# Mutating a minibinder against a VOC domain-containing protein

The starting design is a 68-residue minibinder with three helices. It lays helix 2 across the strands and neighbouring loops of its target, a VOC domain-containing protein from Verrucomicrobiae.

Target sequence: MQEFNHVGIPTTFEREGETYLEDAKLYITDFANHPYKIEWLRFEEDSPMPEILKTTAHVAYMVDDLEKAMEGKQTLLEPFEPMEGLRVAFILDDGAPVEFMQEI

Starting binder: SEEDLSPEDREARRRLRAAMRRLYAKYKKRGLIADSIAFQLYALSQRFRAAPSQEEVRRIVEEFEAEQ

Backbone model:
Amino acid sequence: MQEFNHVGIPTTFEREGETYLEDAKLYITDFANHPYKIEWLRFEEDSPMPEILKTTAHVAYMVDDLEKAMEGKQTLLEPFEPMEGLRVAFILDDGAPVEFMQEI
Amino acid sequence: SEEDLSPEDREARRRLRAAMRRLYAKYKKRGLIADSIAFQLYALSQRFRAAPSQEEVRRIVEEFEAEQ
Repeated sequence: MQEFNHVGIPTTFEREGETYLEDAKLYITDFANHPYKIEWLRFEEDSPMPEILKTTAHVAYMVDDLEKAMEGKQTLLEPFEPMEGLRVAFILDDGAPVEFMQEI
Repeated sequence: SEEDLSPEDREARRRLRAAMRRLYAKYKKRGLIADSIAFQLYALSQRFRAAPSQEEVRRIVEEFEAEQ
């Protein structure tokens, strides 16, 4: 089962509610408060994030099985387990960045 | 990226993961979303992989631990 969670869109326009991510060198907004679940991402020129994420929107889905969702796809960001109860990974599907999120 | 890692590399990865968990807790208290944490962790991991020596790896970890 895959359920839409949010869309991350690169932008050059400053917006209210941005949070600066000092290590990632980008400003991000909280998609939870957005009626269409848009996560705005404003990258600084020297951001270390992968170039494709700076130029192309990514769609994010909740999934039941992260490894199965990633099967056969090119990995963009390897699975992250930064906290109990949530795993996250990014893949490329025919060049399009897709994020998978798994609650445990 | 397997059990082939040297004991030294396994320890460094363990310390990095611990630092990332502390960073996550900090950002979760600030109301940051999962992508914010994932992007920060990715950026940190890139600095770690780019480090030319164990001394530089240690310095990176200490820097993040001090920011807690």

On helix 2, D35 hydrogen-bonds to target H6 and H58, close to the target's acidic E39 and E99. Binder F39 sits among hydrophobic target residues L21, I28, L41, M49 and F90, while binder Q40 hydrogen-bonds to the backbone of target D23 and A24.

All structures and changes in binding here are computed, not measured. Each round mutates the running best binder, initially the starting design, and is compared with it.

## Round 1: A34F/Q40N/E67Q

Problem: What comes of enlarging A34, shortening Q40 and neutralising E67?

Solution: The variant underperforms in silico. It cannot be placed reliably on the target, so contacts cannot show which mutation is responsible.

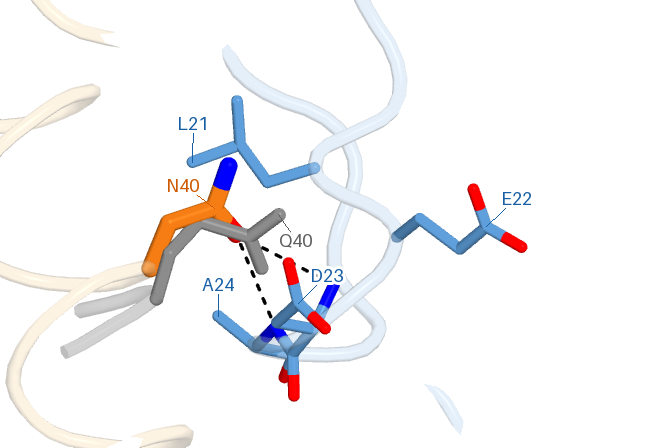
Q40N beside target L21, E22, D23 and A24, with the old side chain gray, the new one orange and target residues blue. Only one of the repeated predictions is pictured each time, with dashes for its possible hydrogen bonds; some don't hold up in repeat predictions, and the text doesn't count them.

## Round 2: A34F/S45I

Problem: How does phenylalanine at 34 fare alongside isoleucine at 45?

Solution: This pair outperforms the start in silico and becomes the running best. A34 only grazes target L86 and M101, whereas F34 rests against both, plus target M62 and E103. Neither residue at 45 makes a lasting contact, so burial of the ring is the likelier cause, though it is not isolated.

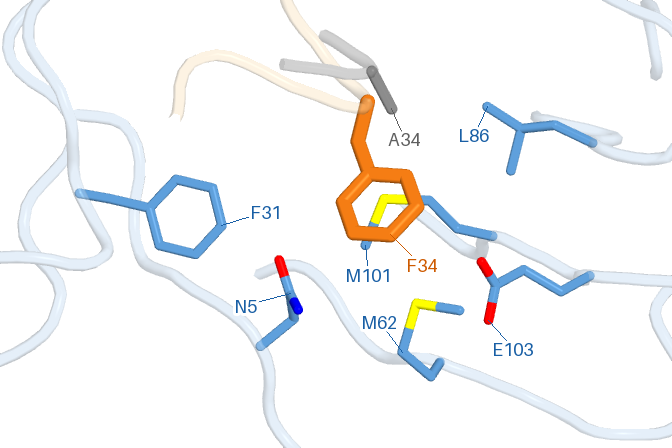
A34F with target M62, L86, M101 and E103.

## Round 3: F39E/L41A

Problem: What if helix 2 trades two hydrophobic residues for glutamate and alanine?

Solution: The design underperforms heavily in silico and has no dependable placement. Binder F39 normally meets target L21, L41, M49 and F90, and binder L41 meets target P82. Burying a charge in the F39 pocket is probably costly.

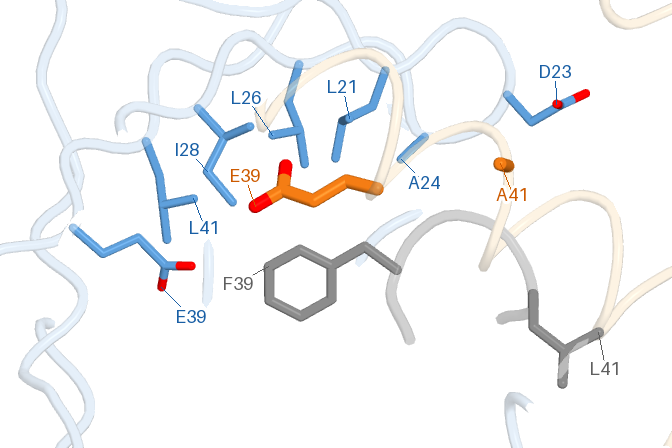
F39E/L41A laid onto the earlier pose, near target L21, L26, I28 and L41.

## Round 4: S36A/Q40N/L41M

Problem: How do three conservative mutations on helix 2 combine?

Solution: Together they underperform in silico. Binder A36 settles against target L21, and M41 keeps the contact with target P82. N40 retains the backbone hydrogen bonds but loses a further one that Q40 makes to target D23, a possible source of the decline.

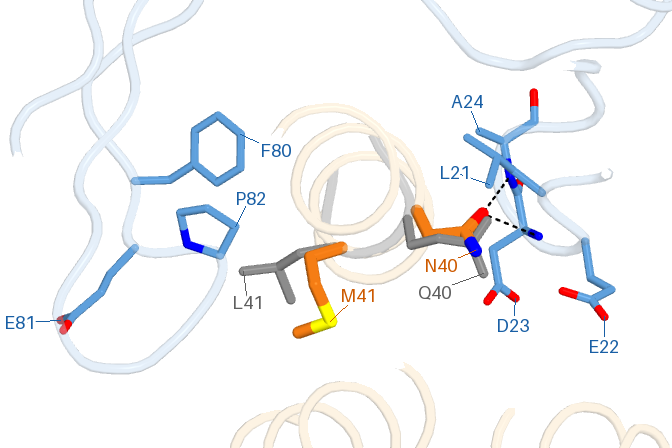
Q40N/L41M with target L21, D23, A24 and P82.

## Round 5: Q40A/A43K/F64W

Problem: What follows from trimming Q40 while enlarging A43 and F64?

Solution: In silico, this underperforms by a wide margin, and its position on the target is uncertain. Alanine cannot supply glutamine's side-chain hydrogen bonds, and lysine may crowd the spot where A43 meets target D23 and A24.

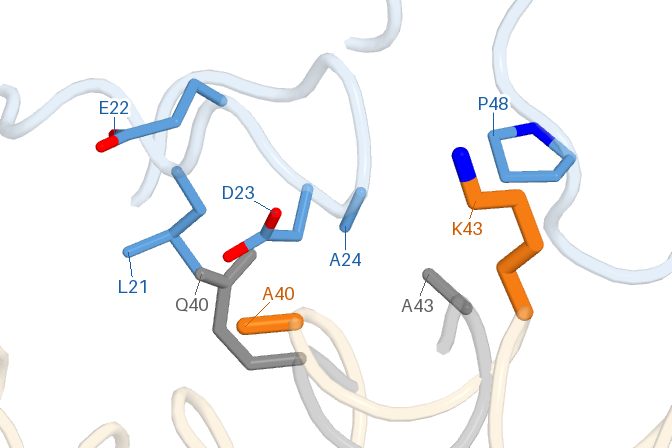
Q40A/A43K with target L21, D23, A24 and P48.

## Round 6: R30K/L41N

Problem: What happens with lysine at 30 and a polar amide at 41?

Solution: The pair strongly underperforms in silico, with no trustworthy placement. R30K preserves the charge at a position that only brushes target T19 and D30. Suspicion therefore falls more on L41N, which replaces a nonpolar partner of target P82.

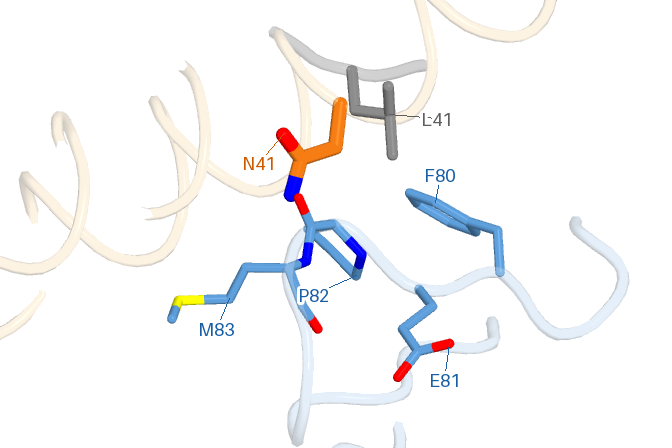
L41N laid onto the earlier pose, beside target F80, E81, P82 and M83.

## Round 7: I37H/L41Q

Problem: How does helix 2 respond to more polar residues at 37 and 41?

Solution: The variant greatly underperforms in silico and yields no reliable complex. Binder I37 normally covers target P82, M83 and L86, with binder L41 also on P82. As round 6 suggests, this patch seems to prefer hydrophobic partners.

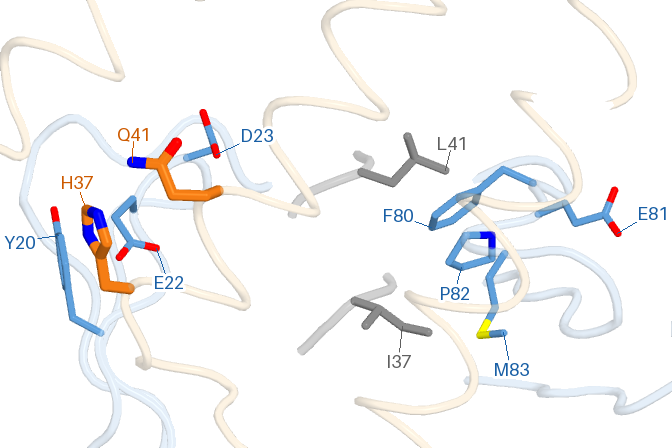
I37H/L41Q laid onto the earlier pose, near target F80, P82 and M83.

## Round 8: Q40N

Problem: What does shortening Q40 by one carbon do alone?

Solution: It underperforms sharply in silico. The bonds to the backbone of target D23 and A24 survive, but the additional hydrogen bond to D23 goes, and binder I37 leaves target L86. Glutamine's reach appears to matter. The milder decline in round 4 suggests that the accompanying mutations partly compensate there.

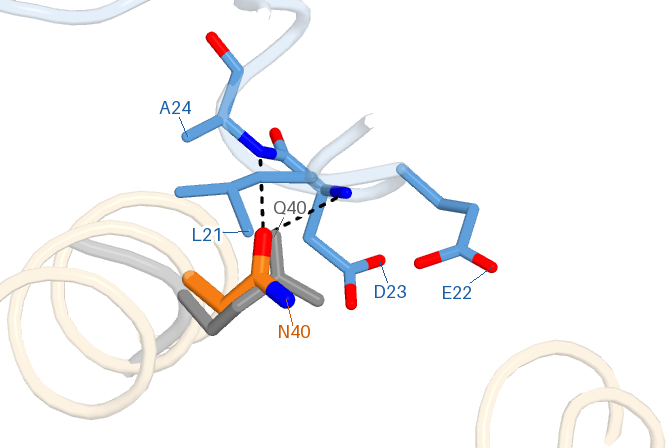
Q40N with target L21, E22, D23 and A24.

## Round 9: Y27E/I33L

Problem: What is the effect of an acid on helix 1 and leucine in the following loop?

Solution: The combination underperforms in silico. Binder Y27 leans on target L21, while E27 finds no steady partner. L33 gains contact with target D30 and F31, but binder I37 loses target M83 and L86, and Q40 loses a hydrogen bond to target D23. These losses plausibly outweigh the gain.

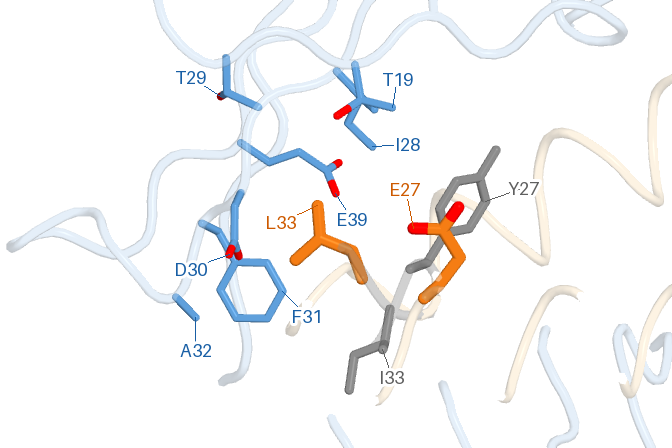
Y27E/I33L with target T19, I28, D30 and F31.

## Round 10: S36A/Q54M/E67Q

Problem: What if S36 loses its hydroxyl while helix 3 gains a methionine and sheds a charge?

Solution: The trio outperforms in silico and is carried forward. A36 sits more snugly on target L21 than serine does, and Q67 removes a negative charge near target D23. Better packing or reduced repulsion could each contribute. Position 54 has no steady target contact before or after.

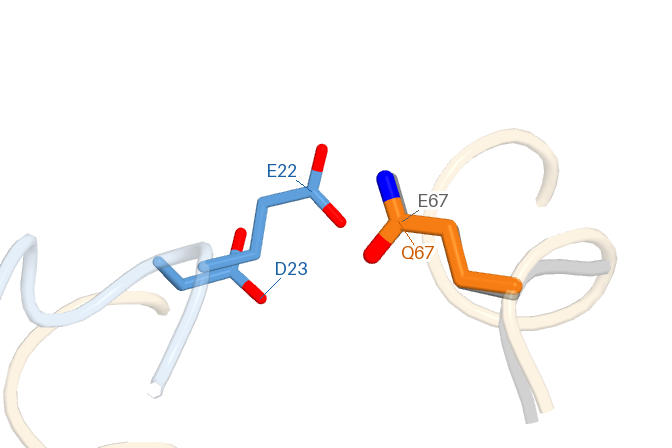
E67Q beside target E22 and D23.

## Round 11: I33G

Problem: What happens when loop position 33 loses its side chain?

Solution: This mutation outperforms by a wide margin in silico, giving a new running best. Contacts do not explain it: I33 has no lasting partner by now, and G33 merely skims target F31. Glycine may let the backbone turn more easily into helix 2.

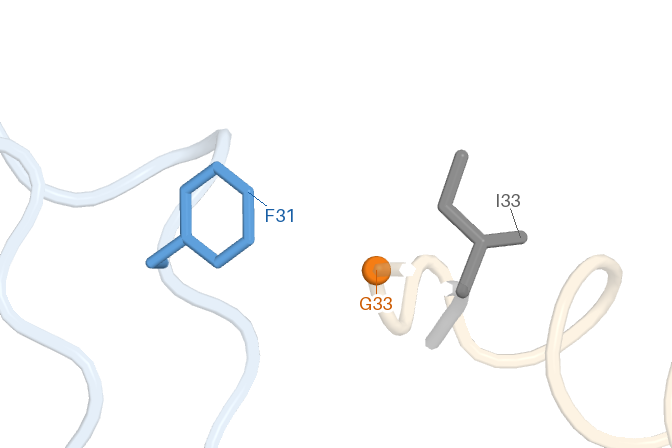
I33G beside target F31.

## Round 12: Y27L/F34A

Problem: How does the binder fare with two aromatic rings replaced by smaller groups?

Solution: It underperforms severely in silico. L27 loses tyrosine's contact with target L21. A34 touches target P82 but gives up target M62, L86, M101 and E103. Both changes probably leave hydrophobic surface uncovered.

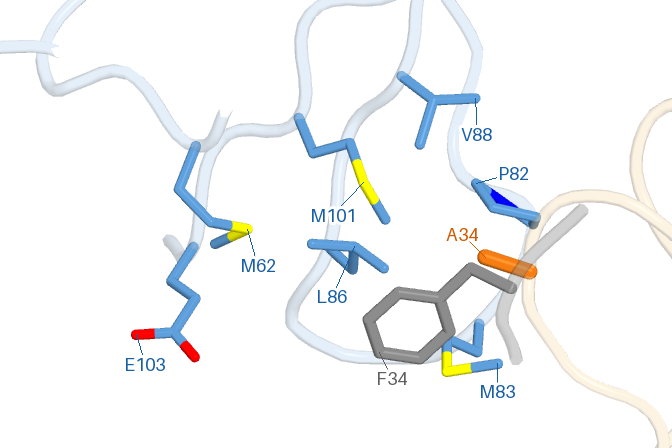
F34A with target M62, P82, L86, M101 and E103.

## Round 13: Y24F/Y27P

Problem: What if two tyrosines on helix 1 become phenylalanine and proline?

Solution: The result greatly underperforms in silico. F24 has a looser hold on target M83, P27 loses target L21, and binder L32 leaves target I28 and D30. Proline may also distort the helix, since it lacks a backbone hydrogen-bond donor.

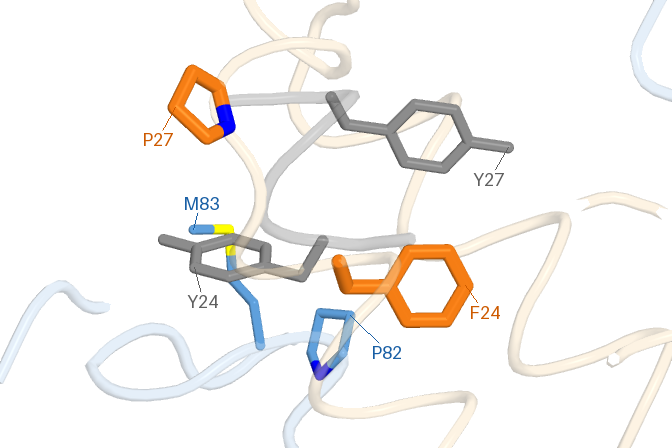
Y24F/Y27P near target P82 and M83, with the old binder laid onto the new pose.

## Round 14: R17L/F39W/Q67D

Problem: What does a larger ring at 39 do, alongside two peripheral charge changes?

Solution: In silico, the variant underperforms heavily. W39 reaches additional target residues, including L26, F43 and H58, and hydrogen-bonds to target E39. However, the binder shifts, pulling Y27 off target L21 and both R30 and L32 off target T19. Tryptophan may be too bulky, though the other mutations could share the blame.

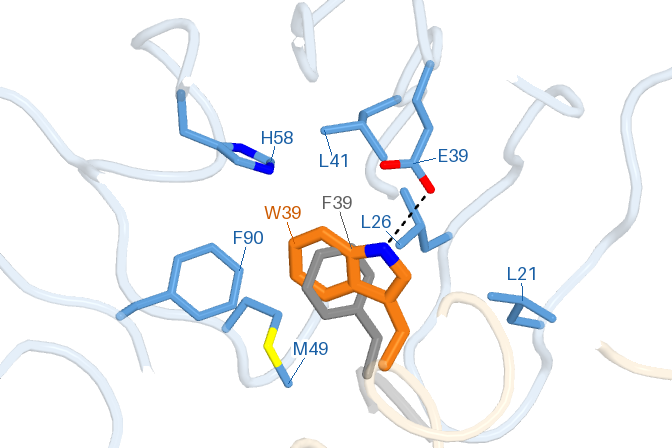
F39W among target L21, L26, E39, L41, M49, H58 and F90.

## Round 15: Y42I/R47Y/F64Q

Problem: What comes of removing rings at 42 and 64 and adding one at 47?

Solution: This set strongly underperforms in silico, leaving the binding geometry unresolved. In the running best, Y42 spans target M49, P50, L77 and F80, and R47 forms a salt bridge with target D23. Isoleucine probably covers less of that surface, and tyrosine lacks arginine's charge.

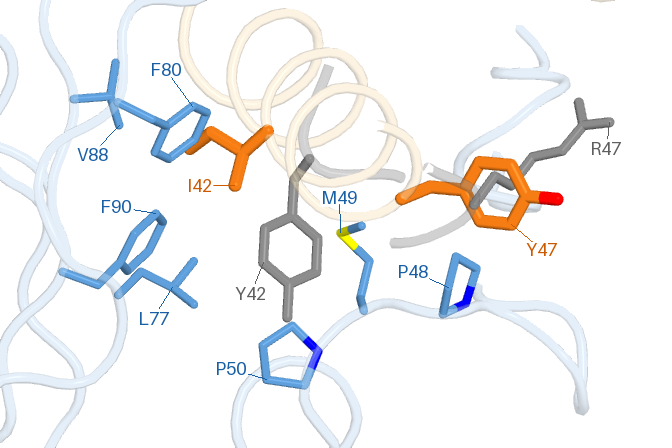
Y42I/R47Y laid onto the earlier pose, near target M49, P50, L77 and F80.

## Round 16: F34A/D35E/Q40L

Problem: How do a smaller residue at 34, a longer acid at 35 and leucine at 40 combine?

Solution: They underperform by a large margin in silico. A34 trades the ring's contacts for target M83, E35 keeps the hydrogen bond to target H6 but loses H58, and L40 makes none of glutamine's hydrogen bonds. Any of these losses could contribute.

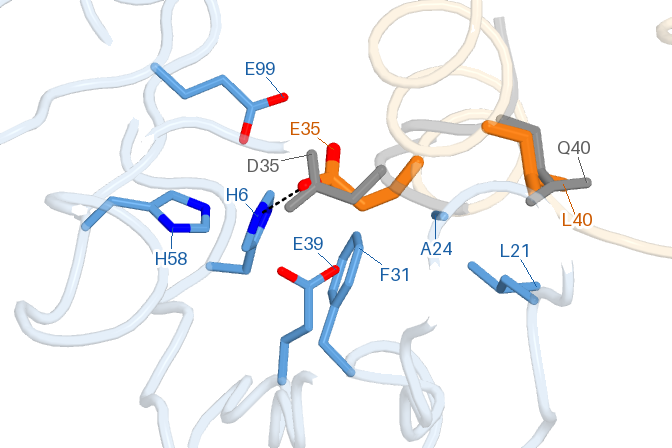
D35E/Q40L with target H6, L21, A24, E39 and H58.

## Round 17: R30Q/G33W/F64N

Problem: What happens with tryptophan in the loop and amides at 30 and 64?

Solution: The design underperforms sharply in silico. W33 lies against target I28, T29 and D30, but the binder moves: Q30 lacks arginine's contact with target T19, and L32 loses target T19 and I28. A bulky residue at 33 may displace its neighbours.

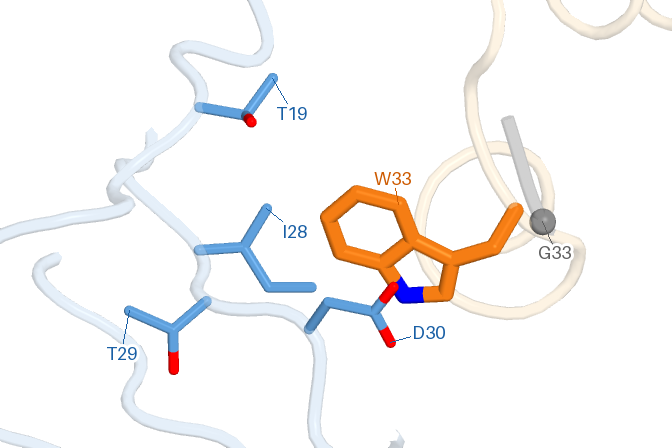
G33W near target T19, I28, T29 and D30, with the old binder laid onto the new pose.

## Round 18: A36N/A38N/Q40E

Problem: What if two interface alanines become asparagines and Q40 becomes an acid?

Solution: These mutations underperform severely in silico. N36 contacts target I28 in place of L21. N38 gains a hydrogen bond to target E99 but loses target F80 and P82. E40 keeps the backbone bonds, yet its charge probably repels target D23.

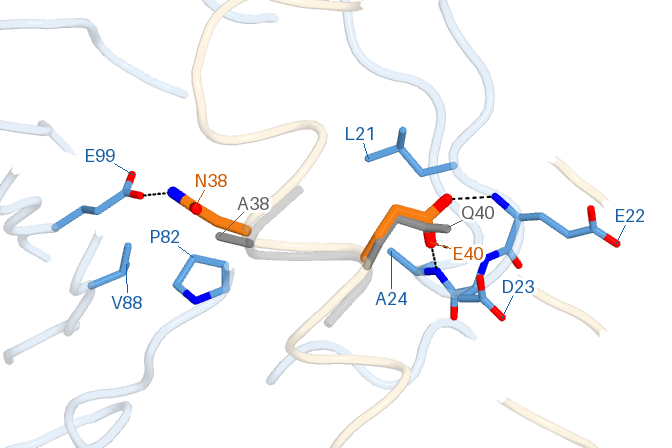
A38N/Q40E with target D23, A24, P82, V88 and E99.

## What this target wants from a binder

The best design overall is that of round 11. It carries I33G/A34F/S36A/S45I/Q54M/E67Q and far outperforms the start in silico.

Final binder: SEEDLSPEDREARRRLRAAMRRLYAKYKKRGLGFDAIAFQLYALIQRFRAAPSMEEVRRIVEEFEAQQ

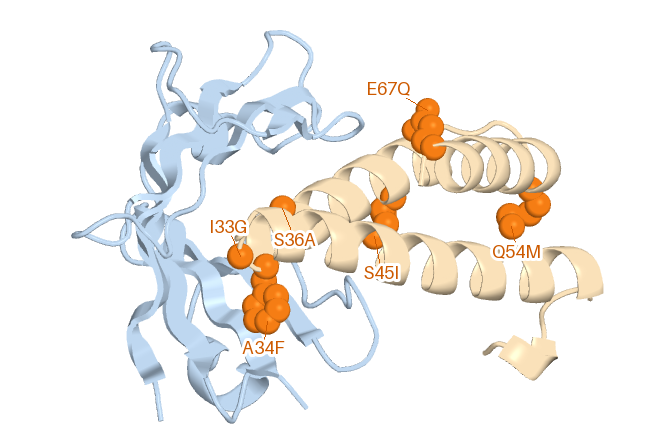
The final complex, with the target pale blue, the binder pale orange and side chains that differ from the start as orange spheres.

The predictions favor a largely hydrophobic helix 2. Binder F34 covers target M62, L86 and M101, F39 fills the pocket around target L41 and F90, and Y42 spans target M49 and F80. Nonpolar residues at binder 37 and 41 meet target P82, while small alanines fit at 36 and 38.

The favored polar contacts are specific: binder D35 to target H6 and H58, Q40 to the target's E22–A24 loop, and R47 to target D23. Outside helix 2, the predictions prefer glycine at 33 and tyrosine at 27, against target L21. Only positions 33 and 40 are tested by single mutations, so the other preferences are inferred from combinations.

The predictions argue against shortening Q40, placing acids near target E22 and D23, and putting polar groups on the hydrophobic patches. They also discourage tryptophan at 33 or 39, where extra local contacts come with a shifted binder and losses elsewhere.